# Editing a nanobody against a UspA domain

The target, a UspA domain-containing protein from Okeania hirsuta: MKNILVPTDFSDYSEYALQAAIKFARKISGQIYLYHRIHLHPDWNIFTDEEKACHPNLLKKEEEMMAEFSKVIDRNMHSGFVSTPFILLEI

The starting binder, a nanobody: QVQLVESGGGLVQAGGSLRLSCAASGITVSRYIMAWYRQDPGKQRALVARIFKNGNTRYDDSVKGRFTISRDNAKNTVHLQMNSLKPEDTAVYYCNAIGMYYPENYWGQGTQVTVSS

In silico complex, binder last:
């Protein structure tokens, strides 16, 4: 199985790129990983819910990003789009 | 080792109901995007319902108002309540988990749903 990594900044341009990647993935039976880079805490991915609660501004930032992801996924998943994990890159 | 195990499939008459369950181990369902897909013979898997980390849900138009996806964090399970079943709902149903922070994509082995006329 071939994996296609597709960045998004939630713009119309990134949406068009995603639509092109979906067409390509169908032809090669590939899988798309949609991702957005976000700067949270270095250990964010291993924090418990209690630990995250100590960083309410970062929680809100993550929630806002997830709302944008939901919009992109909703617009594209009904067109035969195969599963879309996303990667948060920390600095 | 991540494992998703579907249950609750079976034979039901049209107009009936089924409740599918997906028991997860090796992951915490509240930290993943969870979904149900279906597969018809000779076709690709198609999205039926999805539940995001924040609890938002999305449904295929053909099942809106009839199917409900839900998550039980205490039992680490995801459910699909299937009401007003139709013969065209007959398929193998798969539980799916997509990682939020890593490129992870996990599938169960599927459960057969058969709706008779």
């Amino acid at each position: 199985m071939k994996n296609i990594l597709v960045p998004t900044d939630f713009s119309d341009y990134s949406e068009y790129a995603l639509q092109a990647a979906i067409k390509f993935a169908r032809k090669i039976s590939g899988q798309i990983y949609l991702y957005h880079r976000i700067h949270l805490h270095p250990d964010w991915n291993i924090f418990t819910d209690e630990e995250k609660a100590c960083h309410p501004n970062l929680l809100k930032k993550e929630e806002e990003m997830m709302a944008e992801f939901s919009k992109v996924i909703d617009r594209n998943m009904h067109s035969g789009f195969v599963s879309t994990p996303f990667i948060l890159l920390e600095i | 080792q991540v494992q998703l195990v579907e249950s609750g499939g079976g034979l039901v008459q049209a107009g009936g109901s089924l409740r599918l369950s997906c028991a997860a181990s090796g992951i915490t369902v509240s930290r993943y995007i969870m979904a149900w897909y279906r597969q018809d013979p000779g076709k690709q898997r198609a999205l039926v319902a999805r539940i995001f980390k924040n609890g938002n849900t999305r449904y295929d138009d053909s099942v809106k108002g009839r199917f409900t996806i839900s998550r039980d964090n205490a039992k680490n399970t995801v459910h699909l309540q299937m009401n007003s079943l139709k013969p065209e709902d007959t398929a193998v149903y798969y539980c799916n988990a997509i990682g939020m922070y890593y490129p992870e994509n996990y599938w169960g082995q599927g459960t057969q749903v058969t709706v008779s006329s």

The target's site combines a helical face running from Glu62 to Met77, a strand from Val82 to Ile87, and a loop bearing Trp44 and Asn45. Numbering is sequential along each chain and follows no antibody scheme. Nothing here is measured: every structure and binding effect is a computational prediction.

## CDR3 between strand and loop

We begin with P103M, which replaces a binder proline resting against the target's Tyr33. The edit is expected to hurt, and the starting design remains the running best. The complex cannot be modelled reliably, so new contacts are unknown. Proline's rigid ring may help shape CDR3.

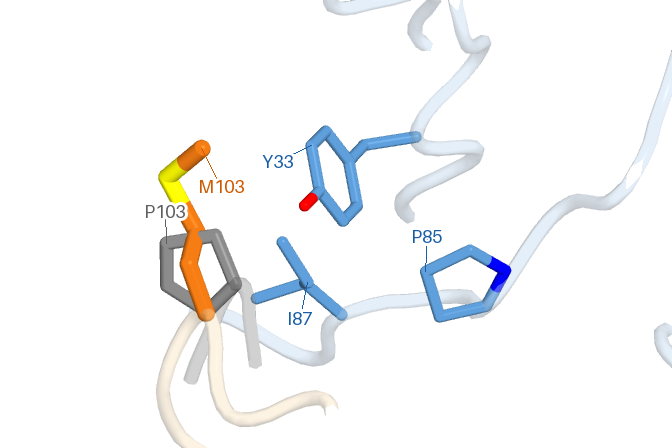
P103M beside target Tyr33, Pro85 and Ile87, with the old side chain gray, the new one orange and target residues blue. Each close-up shows one of several predicted models, with close polar atoms joined by dashes; the text counts only contacts that most of the models share.

Round two is G99M, at a glycine that just grazes target Pro85 and Phe86. This is computed to be unfavorable, and we keep glycine. No trustworthy binding geometry emerges; perhaps a long side chain lacks room here.

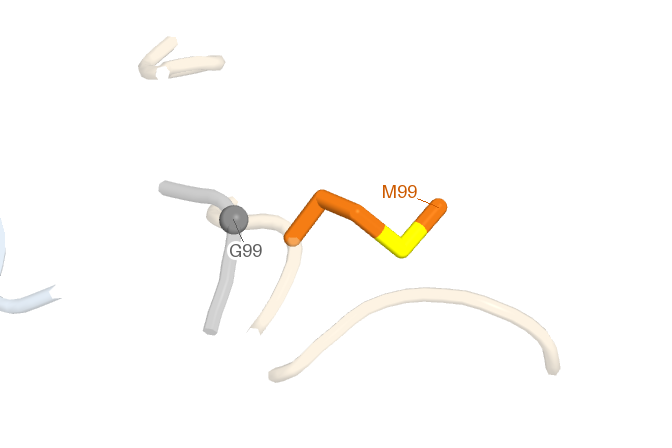
G99M, with no target residue near enough to draw.

Next, Y101F removes the hydroxyl from a tyrosine that lies against target Trp44 and Asn45 and hydrogen-bonds to Lys52 and Glu62. Predicted affinity is lower, so tyrosine stays. The binder's placement becomes uncertain, but since only the hydroxyl differs, its hydrogen bonds probably matter.

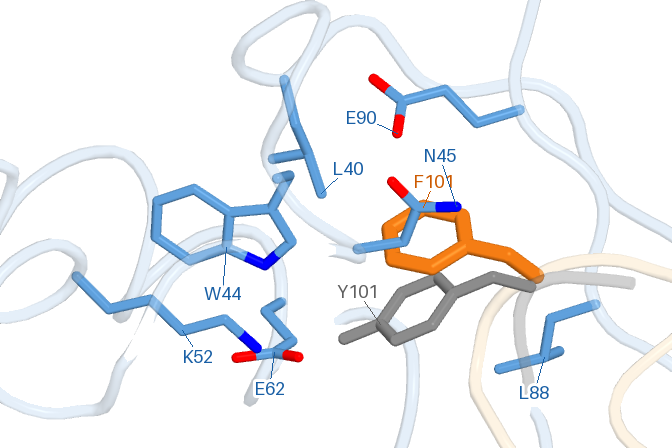
Y101F among target residues including Trp44, Asn45, Lys52 and Glu62.

## CDR2 and CDR3 around the helix

Round four combines R50M/Y59F/M100F. In the binder, Arg50 brushes target Ile73, Tyr59 has no lasting contact, and Met100 leans on target Met66. The modelled interaction gets stronger, and all three edits enter the running best.

Met50 now meets target Pro85, and Phe59 skims target Met77. Phe100 touches target Met66 and Ile87 and forms a backbone hydrogen bond with the latter. More nonpolar contact is a plausible reason, though this round cannot divide the credit.

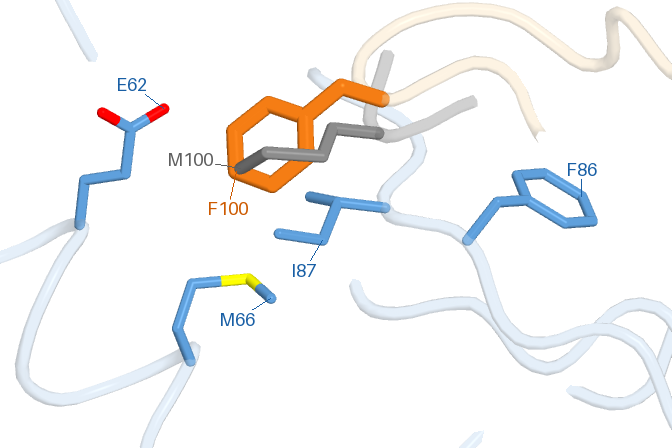
M100F, one of this round's edits, with target Glu62, Met66, Phe86 and Ile87.

G99S then adds a small polar side chain where glycine lightly touches target Phe86 and Ile87. Predicted affinity is essentially unchanged, and the edit is set aside. Serine only grazes target Pro85 and Phe86, apparently adding little.

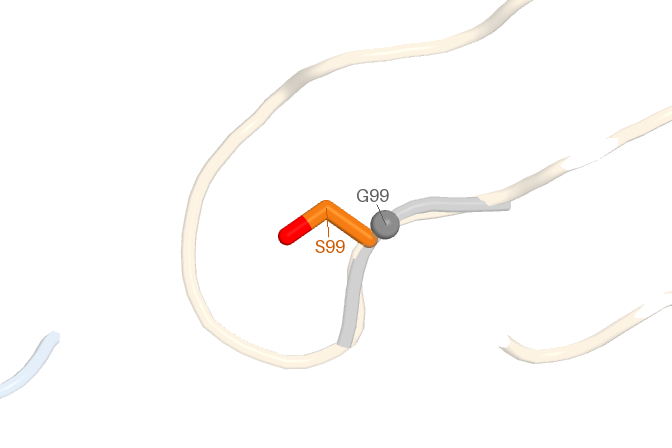
G99S, with no target residue within drawing range.

In round six, K53L replaces a binder lysine sitting near the target's own Lys52, positive charge beside positive charge. This is expected to help, and it joins the running best. Leucine settles against target Met66. It likely relieves repulsion while covering a greasy side chain with one of its own kind.

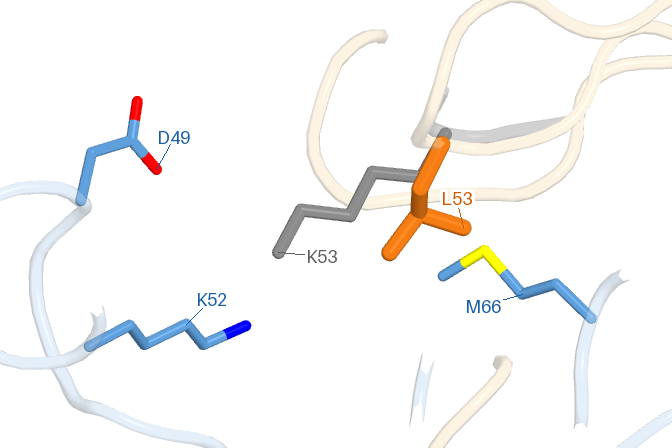
K53L with target Asp49, Lys52 and Met66.

Now G99S is tried with Leu53 in place, the glycine making only faint contact with target Thr84, Pro85 and Phe86. The edit is computed to be favorable, and we carry it forward.

Serine still scarcely reaches the target, while the binder's framework Tyr37 gains a hydrogen bond to the backbone of target Ser83. The effect may be indirect; the contacts do not explain why the two backgrounds respond differently.

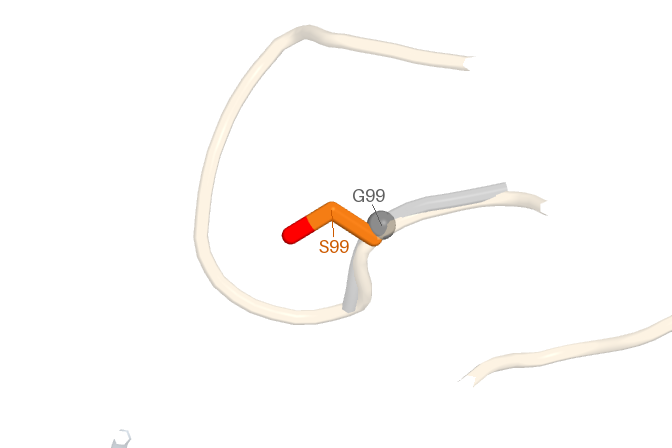
G99S in the Leu53 background, with no target residue close enough to show.

F100Y adds a hydroxyl to a ring nestled among target Glu62, Met66, Phe69 and Ile87. Predicted affinity is much lower, so phenylalanine remains. Tyrosine keeps the backbone bond to target Ile87 but loses Phe69, and binder Asn54 lets go of target Glu63. This largely nonpolar pocket probably accommodates a hydroxyl poorly.

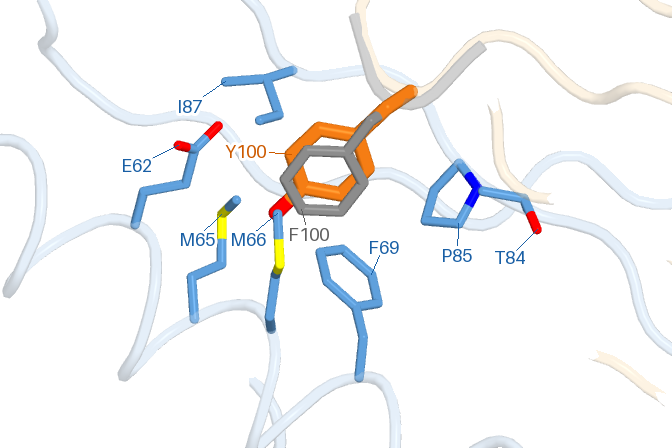
F100Y surrounded by target residues including Glu62, Met66, Phe69 and Ile87.

## Along the helix near Ser70 and Asp74

Round nine, R58I, replaces an arginine that touches target Ser70 and forms a salt bridge with Asp74. The modelled interaction gets stronger, giving a new running best.

Isoleucine sits against target Ser70 and Ile73. Meanwhile, binder Lys64 takes over the salt bridge to target Asp74, and binder Arg31 gains one with target Asp49. The design seems to acquire nonpolar contact without leaving Asp74 unpaired.

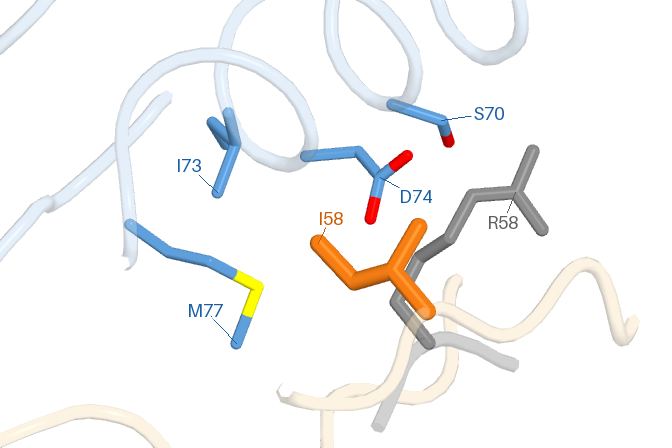
R58I with target Ser70, Ile73, Asp74 and Met77.

I58H puts a polar ring in place of that isoleucine, which lies on target Ser70 and Ile73. It is expected to hurt, and isoleucine stays. Histidine hydrogen-bonds to target Ser70 and Asp74 but gives up Ile73, while binder Tyr37 loses its hold on the target strand. Bonds that water could also supply may be poor compensation.

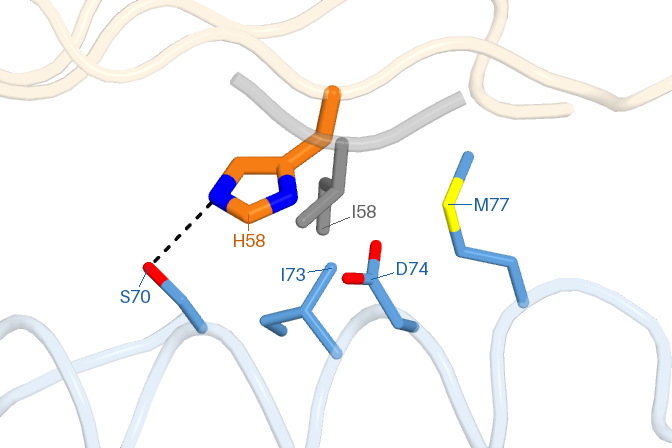
I58H with target Ser70, Ile73, Asp74 and Met77.

## The Trp44 loop and the neighboring helix

With Y101L we return to the binder tyrosine, which now touches target Trp44, Asn45 and Ile87 and still bonds to Lys52 and Glu62. The modelled interaction gets much weaker, and the edit is dropped. Leucine retains target Trp44 and Asn45 but cannot make either hydrogen bond, suggesting that nonpolar bulk alone is insufficient.

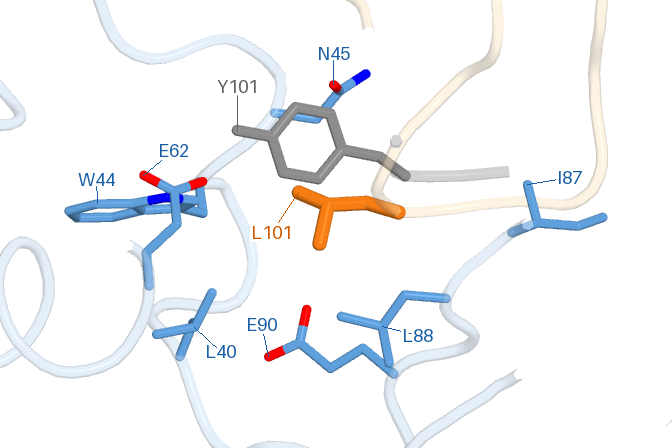
Y101L near target residues including Trp44, Asn45, Glu62 and Ile87.

Round twelve, N54I, changes a CDR2 asparagine resting on target Met66. Predicted affinity is lower, so we keep asparagine. Isoleucine touches both Met66 and Glu63 of the target, and neighboring binder Phe52 loses target Phe69. A branched, greasy side chain beside an acid may unsettle the loop, though the contacts give no clear answer.

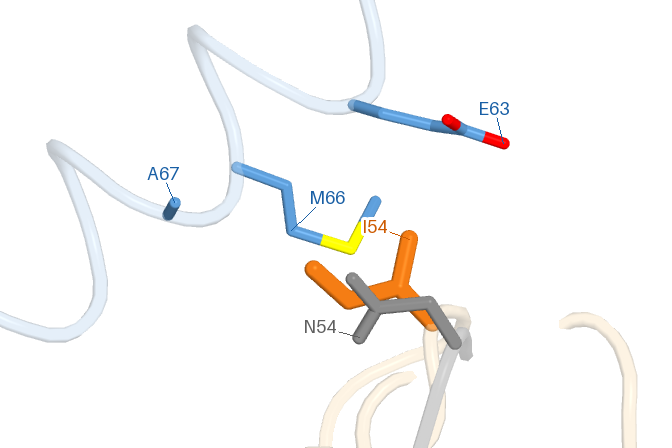
N54I with target Glu63, Met66 and Ala67.

Y101I offers a different branched shape where tyrosine spans the target's Trp44 loop, Ile87, Lys52 and Glu62. It is computed to be strongly unfavorable, leaving the running best unchanged. Isoleucine holds only target Asn45, and presumably lacks both the reach and the polar tip.

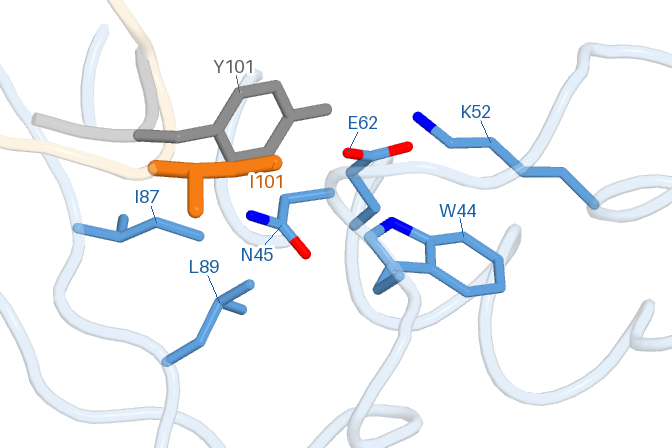
Y101I near target residues including Trp44, Asn45, Lys52 and Glu62.

What about Y101Q, a flexible polar replacement for the same tyrosine and its bonds to target Lys52 and Glu62? Predicted affinity is far lower, and tyrosine is retained.

Glutamine contacts target Asn45 and Glu90, and its backbone bonds to target Leu88. Next door, binder Phe100 loses target Phe69, Phe86 and the backbone bond to Ile87. CDR3 appears to shift, so polarity alone does not seem to replace tyrosine.

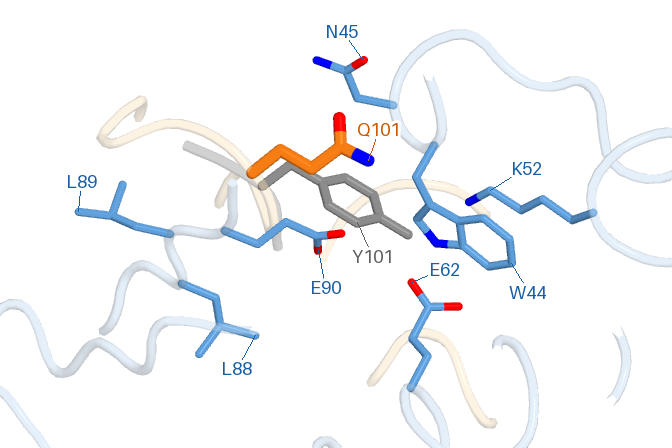
Y101Q near target residues including Trp44, Asn45, Leu88 and Glu90.

## The strands and the surface around Met66

M50R restores the original arginine where methionine lightly brushes target Ile73 and Ser83. This is expected to hurt considerably, so methionine stays.

Arginine bonds to the backbone of target Ser83, while binder Tyr37 loses its own bond there and its contact with target Val82. Binder Ile98 also leaves target Pro85. A large charged group probably disrupts this snug region. The single reversal supports a contribution from Met50, at least in this background.

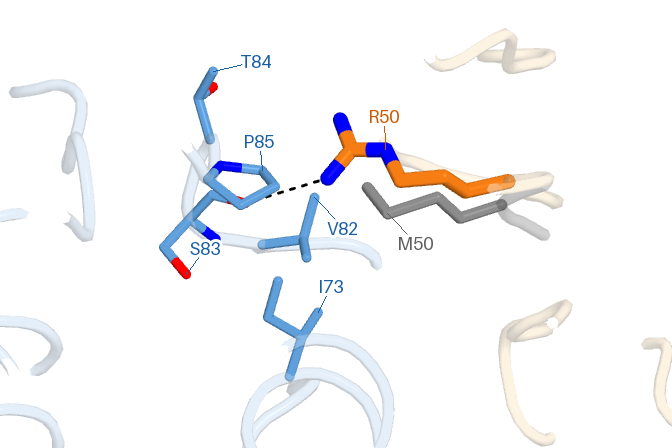
M50R with target Ile73, Val82, Ser83, Thr84 and Pro85.

In round sixteen, L53Y enlarges the binder side chain covering target Met66. The modelled interaction gets far weaker, and we keep leucine. Tyrosine still touches Met66, and the only reported loss is between binder Phe100 and target Phe86. The ring may be too bulky, but these contacts hardly explain so large an effect.

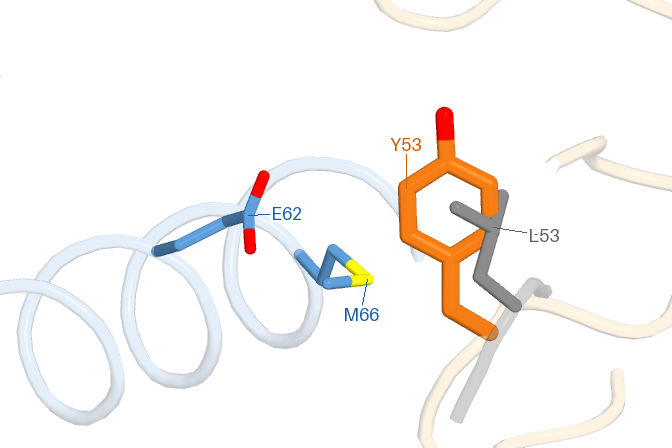
L53Y with target Glu62 and Met66.

P103Q replaces the proline that now lies against both Tyr33 and Phe86 of the target. The edit is computed to be very unfavorable and is discarded. Glutamine keeps Tyr33 but loses Phe86, and binder Phe100 and Tyr101 each lose a contact with the target strand. As with methionine, a flexible replacement may leave CDR3 less well organized.

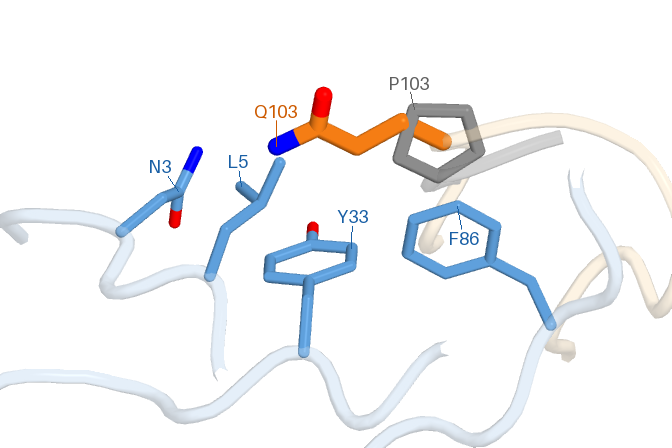
P103Q with target Asn3, Leu5, Tyr33 and Phe86.

Round eighteen combines I58P/Y101H/N105H. Binder Ile58 touches target Ser70 and Ile73, Tyr101 links the target's loop to Lys52 and Glu62, and Asn105 hydrogen-bonds to target Gln31 and Thr84. Predicted affinity is much lower, and none of the edits is kept.

Pro58 contacts target Ser70, Ile73 and Asp74. His101 bonds to target Asn45, Glu62 and Glu90 but loses Trp44, Lys52 and Ile87. His105 merely grazes target Gln31 and Tyr33. The lost CDR3 interactions are plausible causes, but no single edit can be blamed.

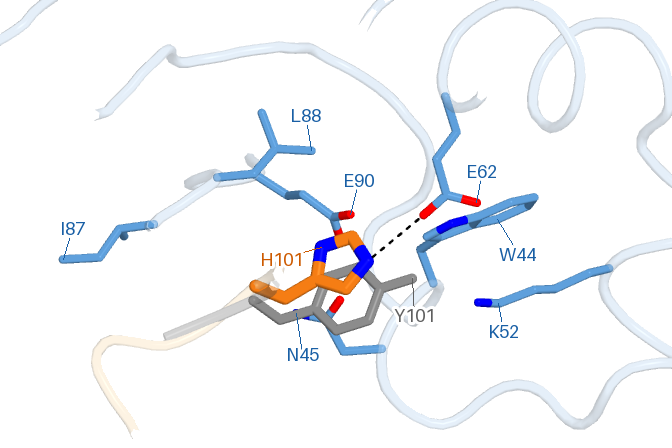
Y101H, one of this round's edits, near target residues including Asn45, Glu62 and Glu90.

L53R places a positive charge where leucine rests on target Met66. This is expected to hurt substantially, so leucine remains. Arginine keeps Met66 and forms a salt bridge with target Glu62, but also sits close to target Lys52. As with the original lysine, repulsion may outweigh the benefit of a nearby acid.

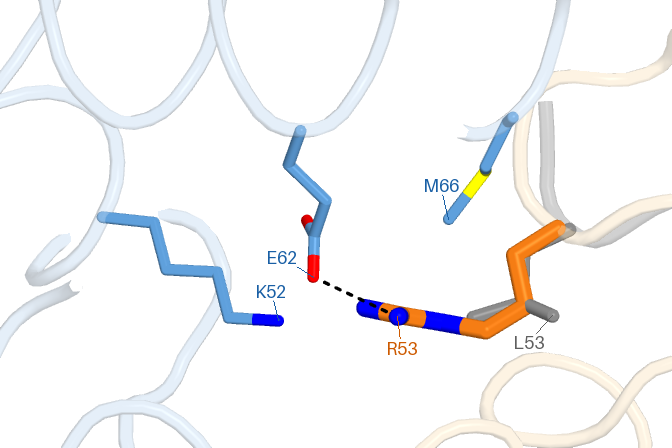
L53R with target Lys52, Glu62 and Met66.

## The interface as a whole

The best design overall comes from round nine and carries R50M/K53L/R58I/Y59F/G99S/M100F. Its predicted affinity is far higher than the starting design's, and its interface is modelled with confidence.

Its sequence is: QVQLVESGGGLVQAGGSLRLSCAASGITVSRYIMAWYRQDPGKQRALVAMIFLNGNTIFDDSVKGRFTISRDNAKNTVHLQMNSLKPEDTAVYYCNAISFYYPENYWGQGTQVTVSS

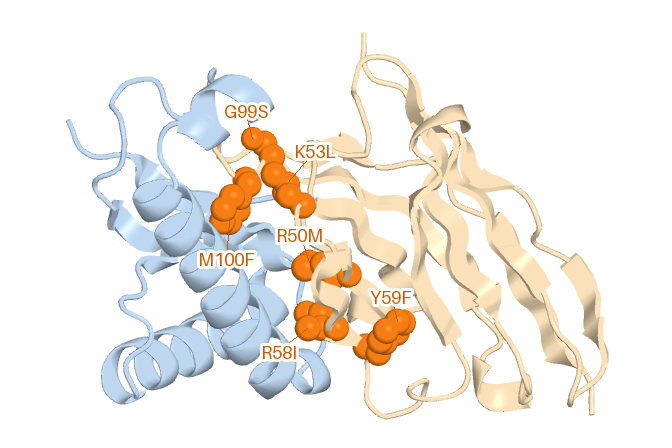
The final complex, with the target pale blue, the binder pale orange and side chains that differ from the start as orange spheres.

So what does this target want? The predictions favor a nonpolar cover over its helix and strand. Binder Phe100 fits among target Met66, Phe69, Phe86 and Ile87, with a backbone bond to Ile87. Compact, uncharged Leu53 suits target Met66, and Ile58 suits target Ile73. Binder Phe52 also lies along the helix, though it is never varied.

Beside that cover, the predictions favor tyrosine at binder position 101, combining ring contact at target Trp44 with hydrogen bonds to Lys52 and Glu62. They also prefer proline at 103, methionine at 50, asparagine at 54 and a small residue at 99, where serine's benefit depends on the background. The contribution of Phe59 is unresolved.

On the binder, they argue against positive charge at 50 or 53, tyrosine at 53 or 100, and any tested replacement of Tyr101 or Pro103. A new hydrogen bond or salt bridge is not enough by itself: several are computed in designs whose predicted affinity falls.